# A nanobody interface on a bacterial DUF4258 protein

## The site and its chemistry

The site considered here, on a bacterial DUF4258 domain-containing protein, poses a problem of mixed chemistry. A helix bearing histidines and a lysine lies beside strands in which tyrosines and aliphatic side chains sit among charged ones. A binder must cover the nonpolar surface while finding partners for the polar groups that it removes from water. All structures and binding effects described here are computed, and none has been tested by experiment.

Target sequence: MVDIETIQKRVQDGNYLVKSHAIIHALKEGFERQHIIEAVLNGKIIEEYPDSERVLICGNAILAKDVDIYLHVVCEYADPVYIEFVTAYIPDEIEWEKPPFKRRKR

Starting nanobody: QVQLVESGGGLVQAGGSLRLSCAASRSDLIINIMGWYRQAPGKQRELVADISDLGVTEYADSVKGRFTIARDNAKNTAYLQMNSLKPEDTAVYYCNALSFSRRPEDLWGQGTQVTVSS

The predicted pose of the binder on its target:
Amino acid sequence: MVDIETIQKRVQDGNYLVKSHAIIHALKEGFERQHIIEAVLNGKIIEEYPDSERVLICGNAILAKDVDIYLHVVCEYADPVYIEFVTAYIPDEIEWEKPPFKRRKR
Amino acid sequence: QVQLVESGGGLVQAGGSLRLSCAASRSDLIINIMGWYRQAPGKQRELVADISDLGVTEYADSVKGRFTIARDNAKNTAYLQMNSLKPEDTAVYYCNALSFSRRPEDLWGQGTQVTVSS
Repeated sequence: MVDIETIQKRVQDGNYLVKSHAIIHALKEGFERQHIIEAVLNGKIIEEYPDSERVLICGNAILAKDVDIYLHVVCEYADPVYIEFVTAYIPDEIEWEKPPFKRRKR
Repeated sequence: QVQLVESGGGLVQAGGSLRLSCAASRSDLIINIMGWYRQAPGKQRELVADISDLGVTEYADSVKGRFTIARDNAKNTAYLQMNSLKPEDTAVYYCNALSFSRRPEDLWGQGTQVTVSS
């Protein structure tokens, strides 16, 4: 089992990898690798997927002066040393509350 | 509910080829990443290859140049062409699909045995 503090410590120690899918998707949506890291360091776990040893993290990132967003980051913790960021995206306001820590009830 | 339907495994001699298929049970779900992981007895599950809905691919170093992943987005189906198979490719191959557009979903197939004899 993993908690947010363990993930954040591994990131701070440089024990992480960012998958190319995450970087490419970030470029498509207008954010960068650094924003993924920032969101993780400021974020918390909002969903767990234990069968694949993954969690969903929601955190804030600053895109530009006075412009910030919430990102969702899919994080895999299967490796005992490294955290892998599988993908990241800007949460859909239709599916997620504002701020996007919980799914909307429908 | 969405399920992954896998096919294409089996027994093949070293140097041979196999093609795996993985289809989501619903074609109206946007699957952002599809791919295969494999697990040999006593080993950790490892990524083999995956492909995004934009066609971006990633391969494990051990399969680069031998395996090719492709997908048909209209059918929510991925294909893994495995050429020049080696005994060390022997494993159960699990399809994985990740959707995060409408509802984040992390889906796994039941697994397909691939056995490569020397």

Residues are numbered sequentially along each chain, without an antibody numbering scheme. Each trial edits the nanobody and is compared with the parent sequence, the best design up to that point. Edits are carried forward only where stated.

## Polar contacts and the flanking loops

Trial 1 makes R102K/D106L in CDR3. Binder R102 only grazes target E95, whereas D106 forms a hydrogen bond with target S52 and a salt bridge with target R54. The variant is predicted to bind worse. It cannot be placed reliably on the target, so its contacts are unknown. Leucine can make neither of the aspartate's polar interactions, which is a likely cause, although the edits are not separated.

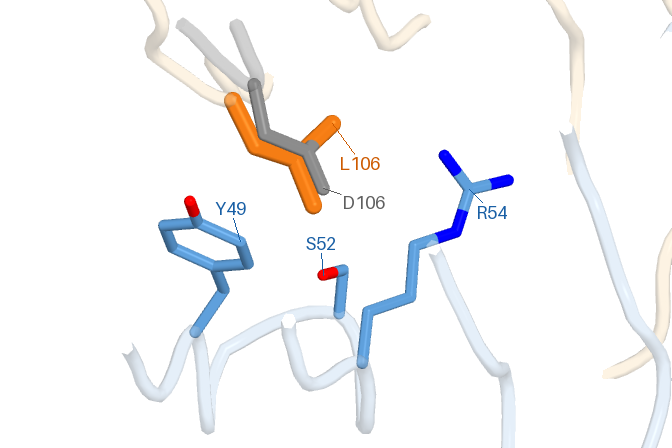
D106L beside target Y49, S52 and R54, with the old side chain in gray, the new one in orange and target residues in blue. Each close-up shows one of several predicted models, with close polar atoms joined by dashes; a bond that most other predictions lack is treated as absent in the text.

In trial 2, N96Q lengthens a CDR3 side chain that hydrogen bonds to target R54. Predicted affinity falls, and no dependable complex emerges. Since glutamine keeps the amide and adds only a methylene, the position appears sensitive to length.

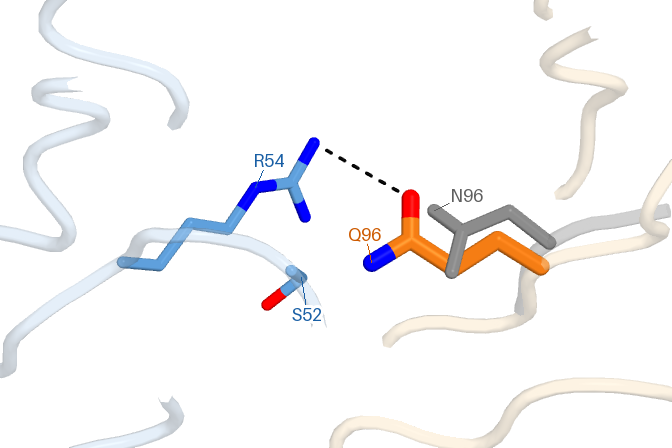
N96Q with target S52 and R54.

Trial 3 combines S52I/F100S. Binder S52, in CDR2, lies at the edge of target H21, while F100, in CDR3, rests against target H25, T87 and Y89. The result is a poorer predicted binder of uncertain orientation. Removing a ring that spans the target's helix and strand is a plausible explanation, though the bulkier isoleucine may contribute.

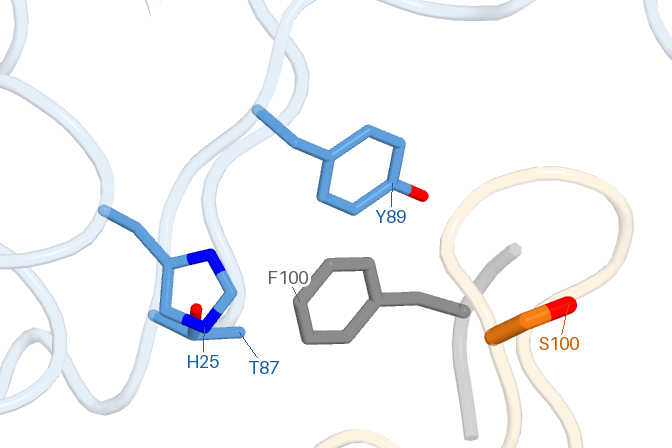
F100S with target H25, T87 and Y89.

The edits of trial 4, E58N/R102E, replace a CDR2 glutamate that hydrogen bonds to target S20 and the arginine near target E95. Predicted affinity decreases, and the new contacts cannot be assigned. Asparagine may fall short of S20, or the new glutamate may be repelled by E95; the trial does not distinguish these possibilities.

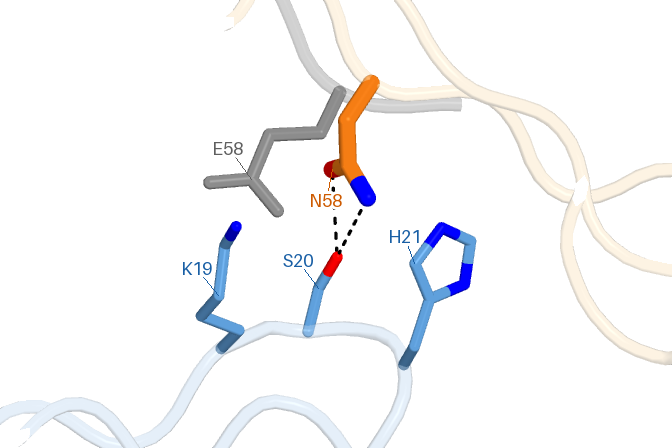
E58N near target K19, S20 and H21.

Trial 5, S52L/N96W, enlarges both the serine bordering target H21 and the asparagine bonded to target R54. This design is predicted to bind worse and has no well-defined placement. If glutamine is already too long at binder position 96, tryptophan probably fits poorly too, although the leucine's share is unknown.

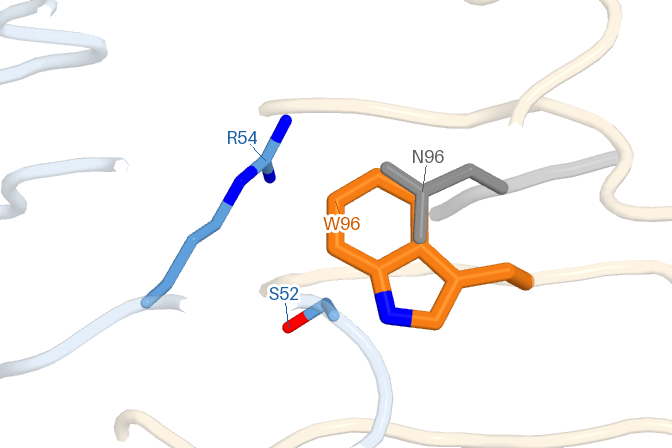
N96W beside target S52 and R54.

Trial 6 introduces D50N/S101N. Binder D50, in CDR2, forms a salt bridge with target K19 and lies against target H21, to which it also hydrogen bonds; S101, in CDR3, merely brushes target D92. Predicted affinity falls. With no trustworthy structure to inspect, loss of the charge paired with K19 is a reasonable but unisolated explanation.

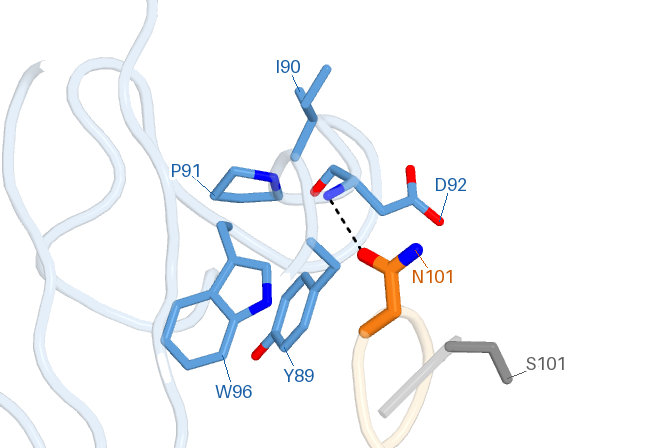
S101N with target Y89, I90, P91, D92 and W96.

In trial 7, D106Q alone replaces the aspartate that links target S52 and R54. The variant is a poorer predicted binder, and its position on the target is unresolved. Glutamine can still hydrogen bond but is longer and neutral, suggesting that the aspartate's charge, short reach or both matter here.

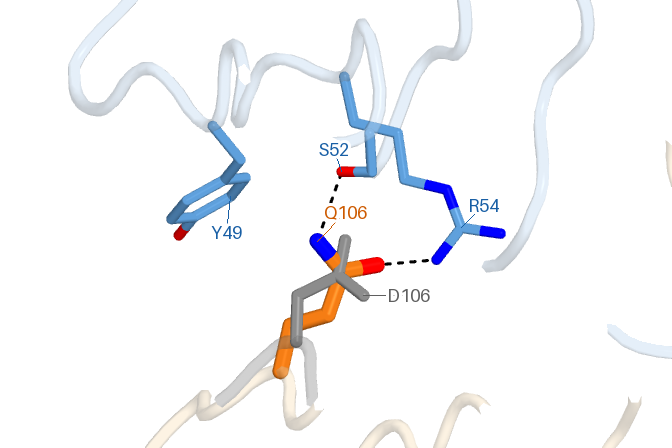
D106Q among target Y49, S52 and R54.

## CDR2 and the base of CDR3

Trial 8 pairs V56P/N96D. Binder V56, in CDR2, sits against target H21 and I24, and N96 hydrogen bonds to target R54. Predicted affinity is essentially unchanged, so the parent sequence is retained. In the variant, D96 makes a salt bridge with target R54, and P56 contacts target S20 and I24. Nearby, binder S52 gains a hydrogen bond to target H21, and binder L54 settles against H21 and I24. However, binder D50 loses its hydrogen bond and packing with H21, and binder E58 loses its bond to S20. These gains and losses may offset one another.

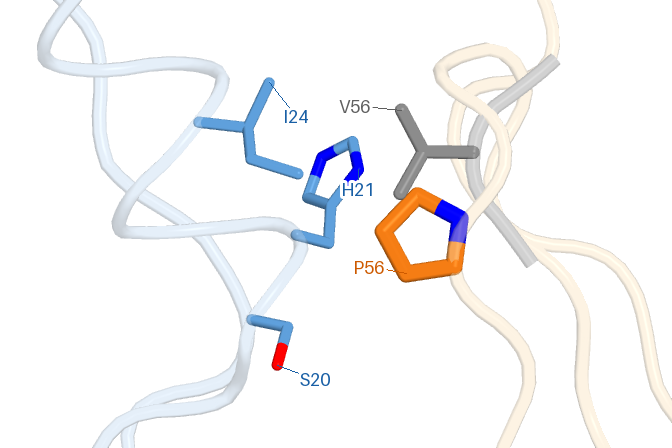
V56P against target S20, H21 and I24.

The single edit of trial 9, L98A, trims a CDR3 leucine that makes only light contact with target V74, V86 and T87. The design is predicted to bind worse, with no reliable binding geometry. Such marginal contacts do not readily explain the result; the leucine may instead support the shape of the loop.

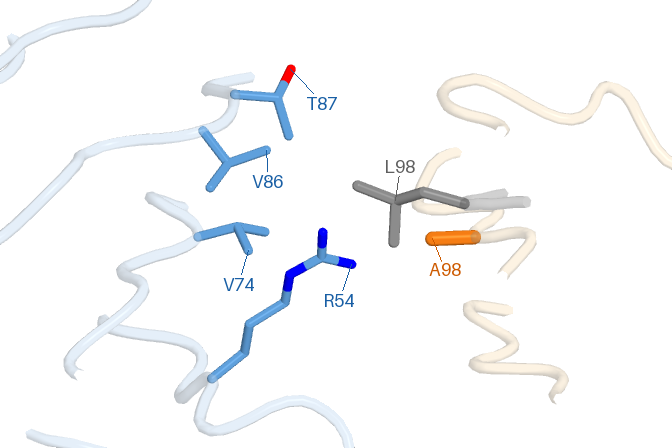
L98A with target R54, V74, V86 and T87.

Trial 10 makes N96R at the asparagine bonded to target R54. Predicted affinity decreases, and the complex is too uncertain to yield contacts. Arginine would bring a long, positive side chain up to another arginine. Across the variants at binder position 96, a short side chain that accepts hydrogen bonds seems the best fit.

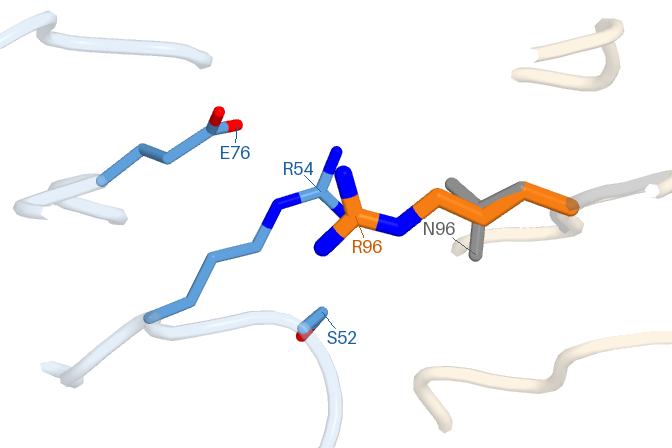
N96R, laid onto the earlier design's pose, with target S52, R54 and E76.

In trial 11, L54D/V56S makes two CDR2 positions polar. Binder L54 just reaches target K28, while V56 lies against target H21 and I24. Predicted affinity rises, and the variant becomes the parent sequence. D54 now rests against K28, and S56 hydrogen bonds to H21. An acid beside the lysine and a hydroxyl beside the histidine both plausibly suit this helix, but neither edit can be credited alone.

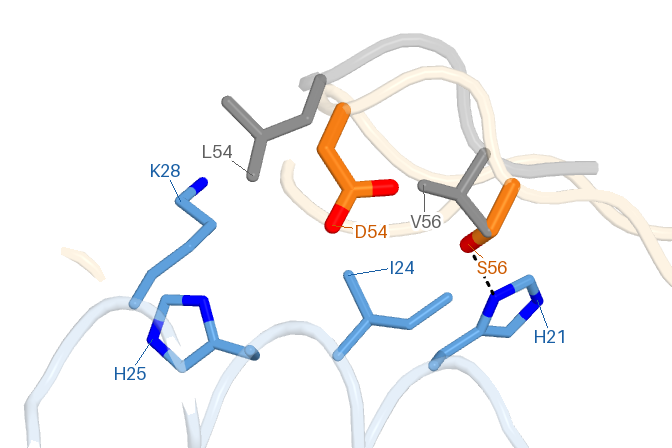
L54D/V56S with target H21, I24, H25 and K28.

## CDR3 over the target's strands

Trial 12 applies F100L/R102I. In the parent sequence, F100 lies against target H25, T87 and Y89, and R102 skims target D92, I94, E95 and W96. The variant is a much poorer predicted binder and cannot be positioned with confidence. Leucine preserves hydrophobicity but lacks the flat ring that probably suits the neighboring histidine and tyrosine. The loss of the arginine may add to the effect.

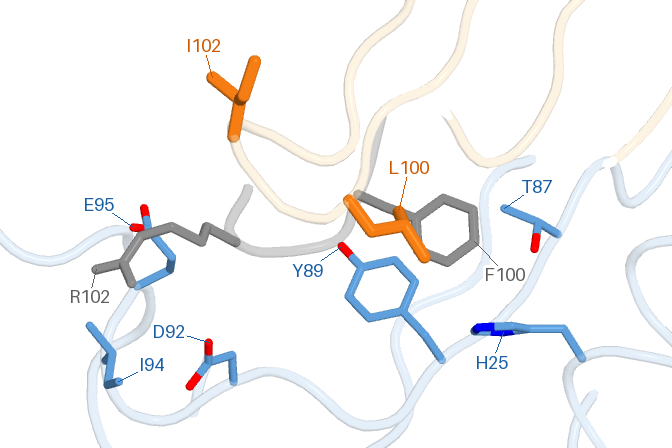
F100L/R102I with target H25, T87, Y89, D92, I94 and E95.

Trial 13 changes only the phenylalanine that contacts target H25, T87 and Y89, through F100T. Predicted affinity falls sharply, leaving no dependable picture of the interface. Here the effect belongs to binder position 100 alone. Together with the serine and leucine variants, it suggests that this patch calls for a broad aromatic surface.

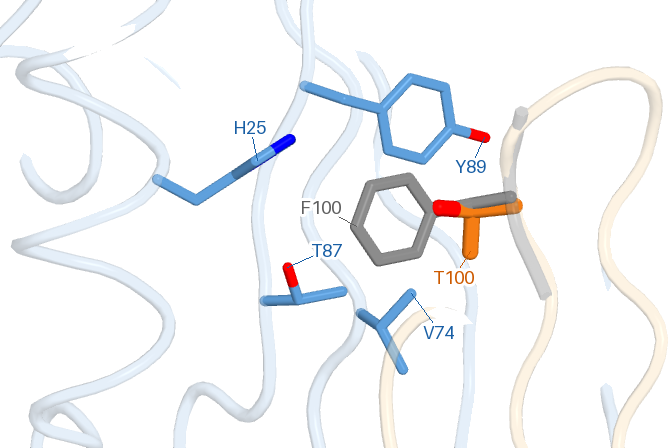
F100T beside target H25, V74, T87 and Y89.

In trial 14, P104F replaces a CDR3 proline that lies against target W96 and R103 and makes a backbone hydrogen bond to the latter. The design is predicted to bind better, and the edit joins the parent sequence. F104 keeps the backbone bond while its ring meets a different set of target residues: Y49, L56, V74 and Y89. Covering this largely nonpolar patch probably outweighs the loss of the proline's packing and of a hydrogen bond from binder W108 to target S52.

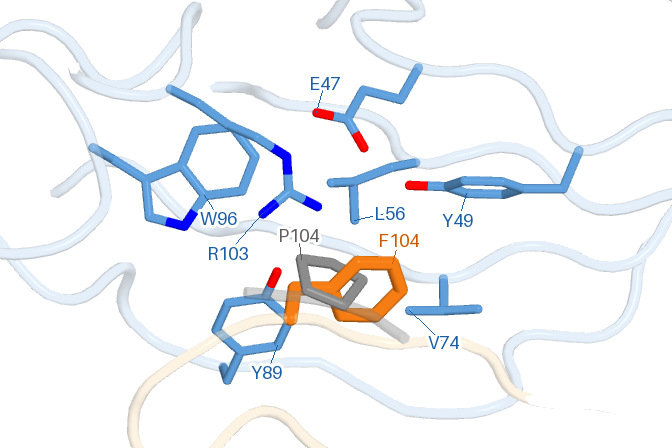
P104F with target E47, Y49, L56, V74, Y89, W96 and R103.

## The helix face and the margins of CDR3

Trial 15 makes S56Y/E58D. Binder S56 hydrogen bonds to target H21, while E58 at this stage lies along target K19 and bonds to both the backbone and side chain of target S20. Predicted affinity increases greatly, and both edits are carried forward. Y56 covers target S20, H21 and I24 and hydrogen bonds to S20, whereas D58 has only glancing contact with K19 and H21. Binder R45, in the framework, also gains a hydrogen bond to the backbone of target D51. The tyrosine seems to take over the bond to S20 while adding a broad contact surface, and the shorter acid may give it room, but their contributions are not isolated.

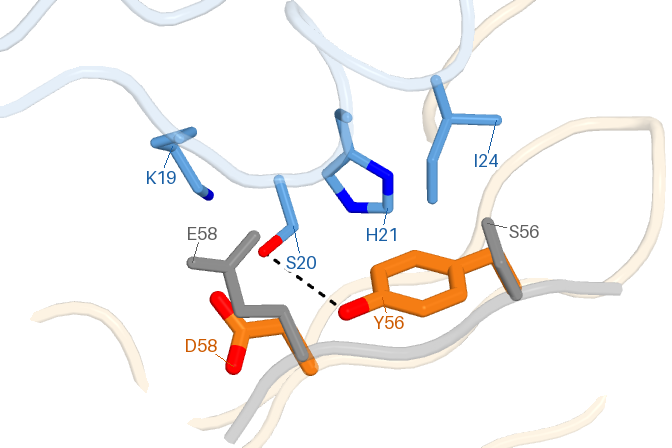
S56Y/E58D with target K19, S20, H21 and I24.

The edits of trial 16, L98P/S101T, affect lightly engaged CDR3 residues: L98 borders target R54, V74, V86 and T87, and S101 borders target D92. The variant is predicted to bind far worse, and its contacts remain undefined. Proline restricts the backbone and removes an amide hydrogen, so it may distort the loop that presents F100 and F104. This reading agrees with L98A, although the threonine could also contribute.

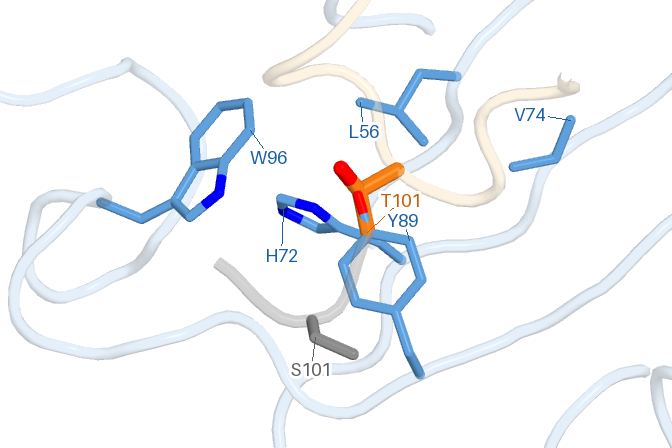
S101T, laid onto the earlier design's pose, with target L56, H72, V74, Y89 and W96.

Trial 17, Y56T/D106E, alters the tyrosine covering target S20, H21 and I24 and the aspartate bonded to target S52 and R54. Predicted affinity decreases. E106 preserves the hydrogen bond and salt bridge, and binder D58 gains a salt bridge with target K19. T56 still contacts H21 and I24 but loses both packing and hydrogen bonding with S20. Reduced coverage of the helix is the likelier cause, though a cost from the longer glutamate cannot be excluded.

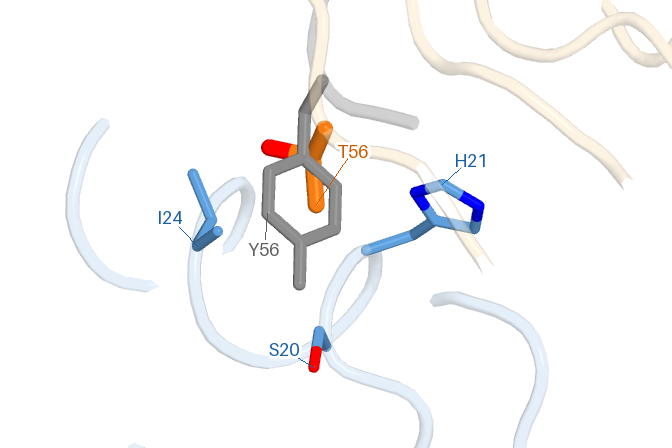
Y56T beside target S20, H21 and I24.

In trial 18, I51T/S101V changes a CDR2 residue at the fringe of target H21 and a CDR3 residue at the fringe of target D92. The result is a poorer predicted binder. Both new side chains remain marginal, and binder W108 regains its hydrogen bond to target S52, so the contacts do not explain the outcome.

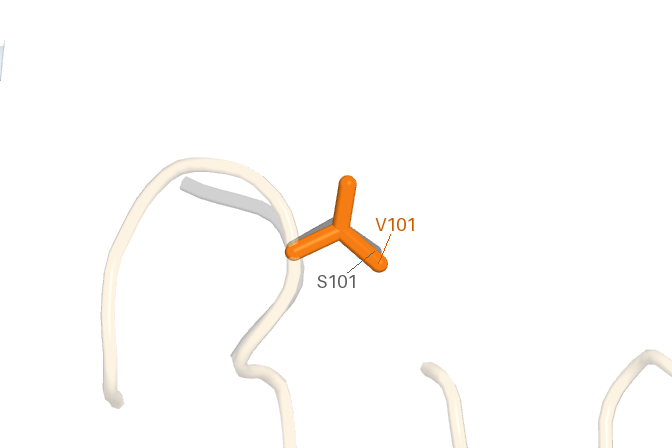
S101V, with no target residue close enough to be drawn.

## The interface as a whole

The best design is that of trial 15, which carries L54D/V56Y/E58D/P104F relative to the starting nanobody. It is a far better predicted binder than the start, and its interface is modelled with confidence.

Final sequence: QVQLVESGGGLVQAGGSLRLSCAASRSDLIINIMGWYRQAPGKQRELVADISDDGYTDYADSVKGRFTIARDNAKNTAYLQMNSLKPEDTAVYYCNALSFSRRFEDLWGQGTQVTVSS

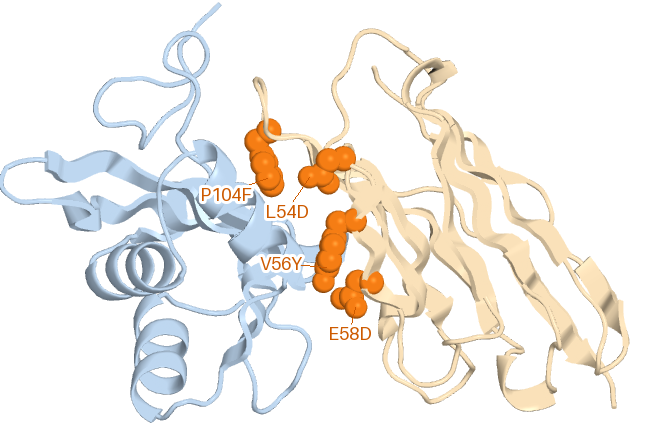
The whole final complex, with the target in pale blue, the binder in pale orange and the side chains that differ from the start as orange spheres.

The predictions favor a binder that places aromatic side chains on three parts of this target. Binder Y56 covers the helix at target S20, H21 and I24, with a hydrogen bond to S20. Binder F100 spans target H25, T87 and Y89, and binder F104 occupies the patch formed by target Y49, L56, V74 and Y89. Single edits support both phenylalanines, whereas the evidence for the tyrosine comes from paired edits.

Around these rings, the predictions favor short acids facing the target's basic residues: binder D50 with target K19, D54 with target K28 and D106 with target R54, all salt bridges in the final model. Binder position 96, which also faces R54, appears to need a short hydrogen bond acceptor, either asparagine or possibly aspartate. The binder's framework adds contacts through Y37, Q44, R45 and W108, and CDR1 through I33, although no trial tests these positions.

The changes to avoid, as far as the predictions show, are smaller nonaromatic side chains at binder position 100, long or positive ones at 96, and neutral ones at 106 and probably at 50. Binder L98 is also best retained, since replacing it lowers predicted affinity even though it makes little direct contact with the target.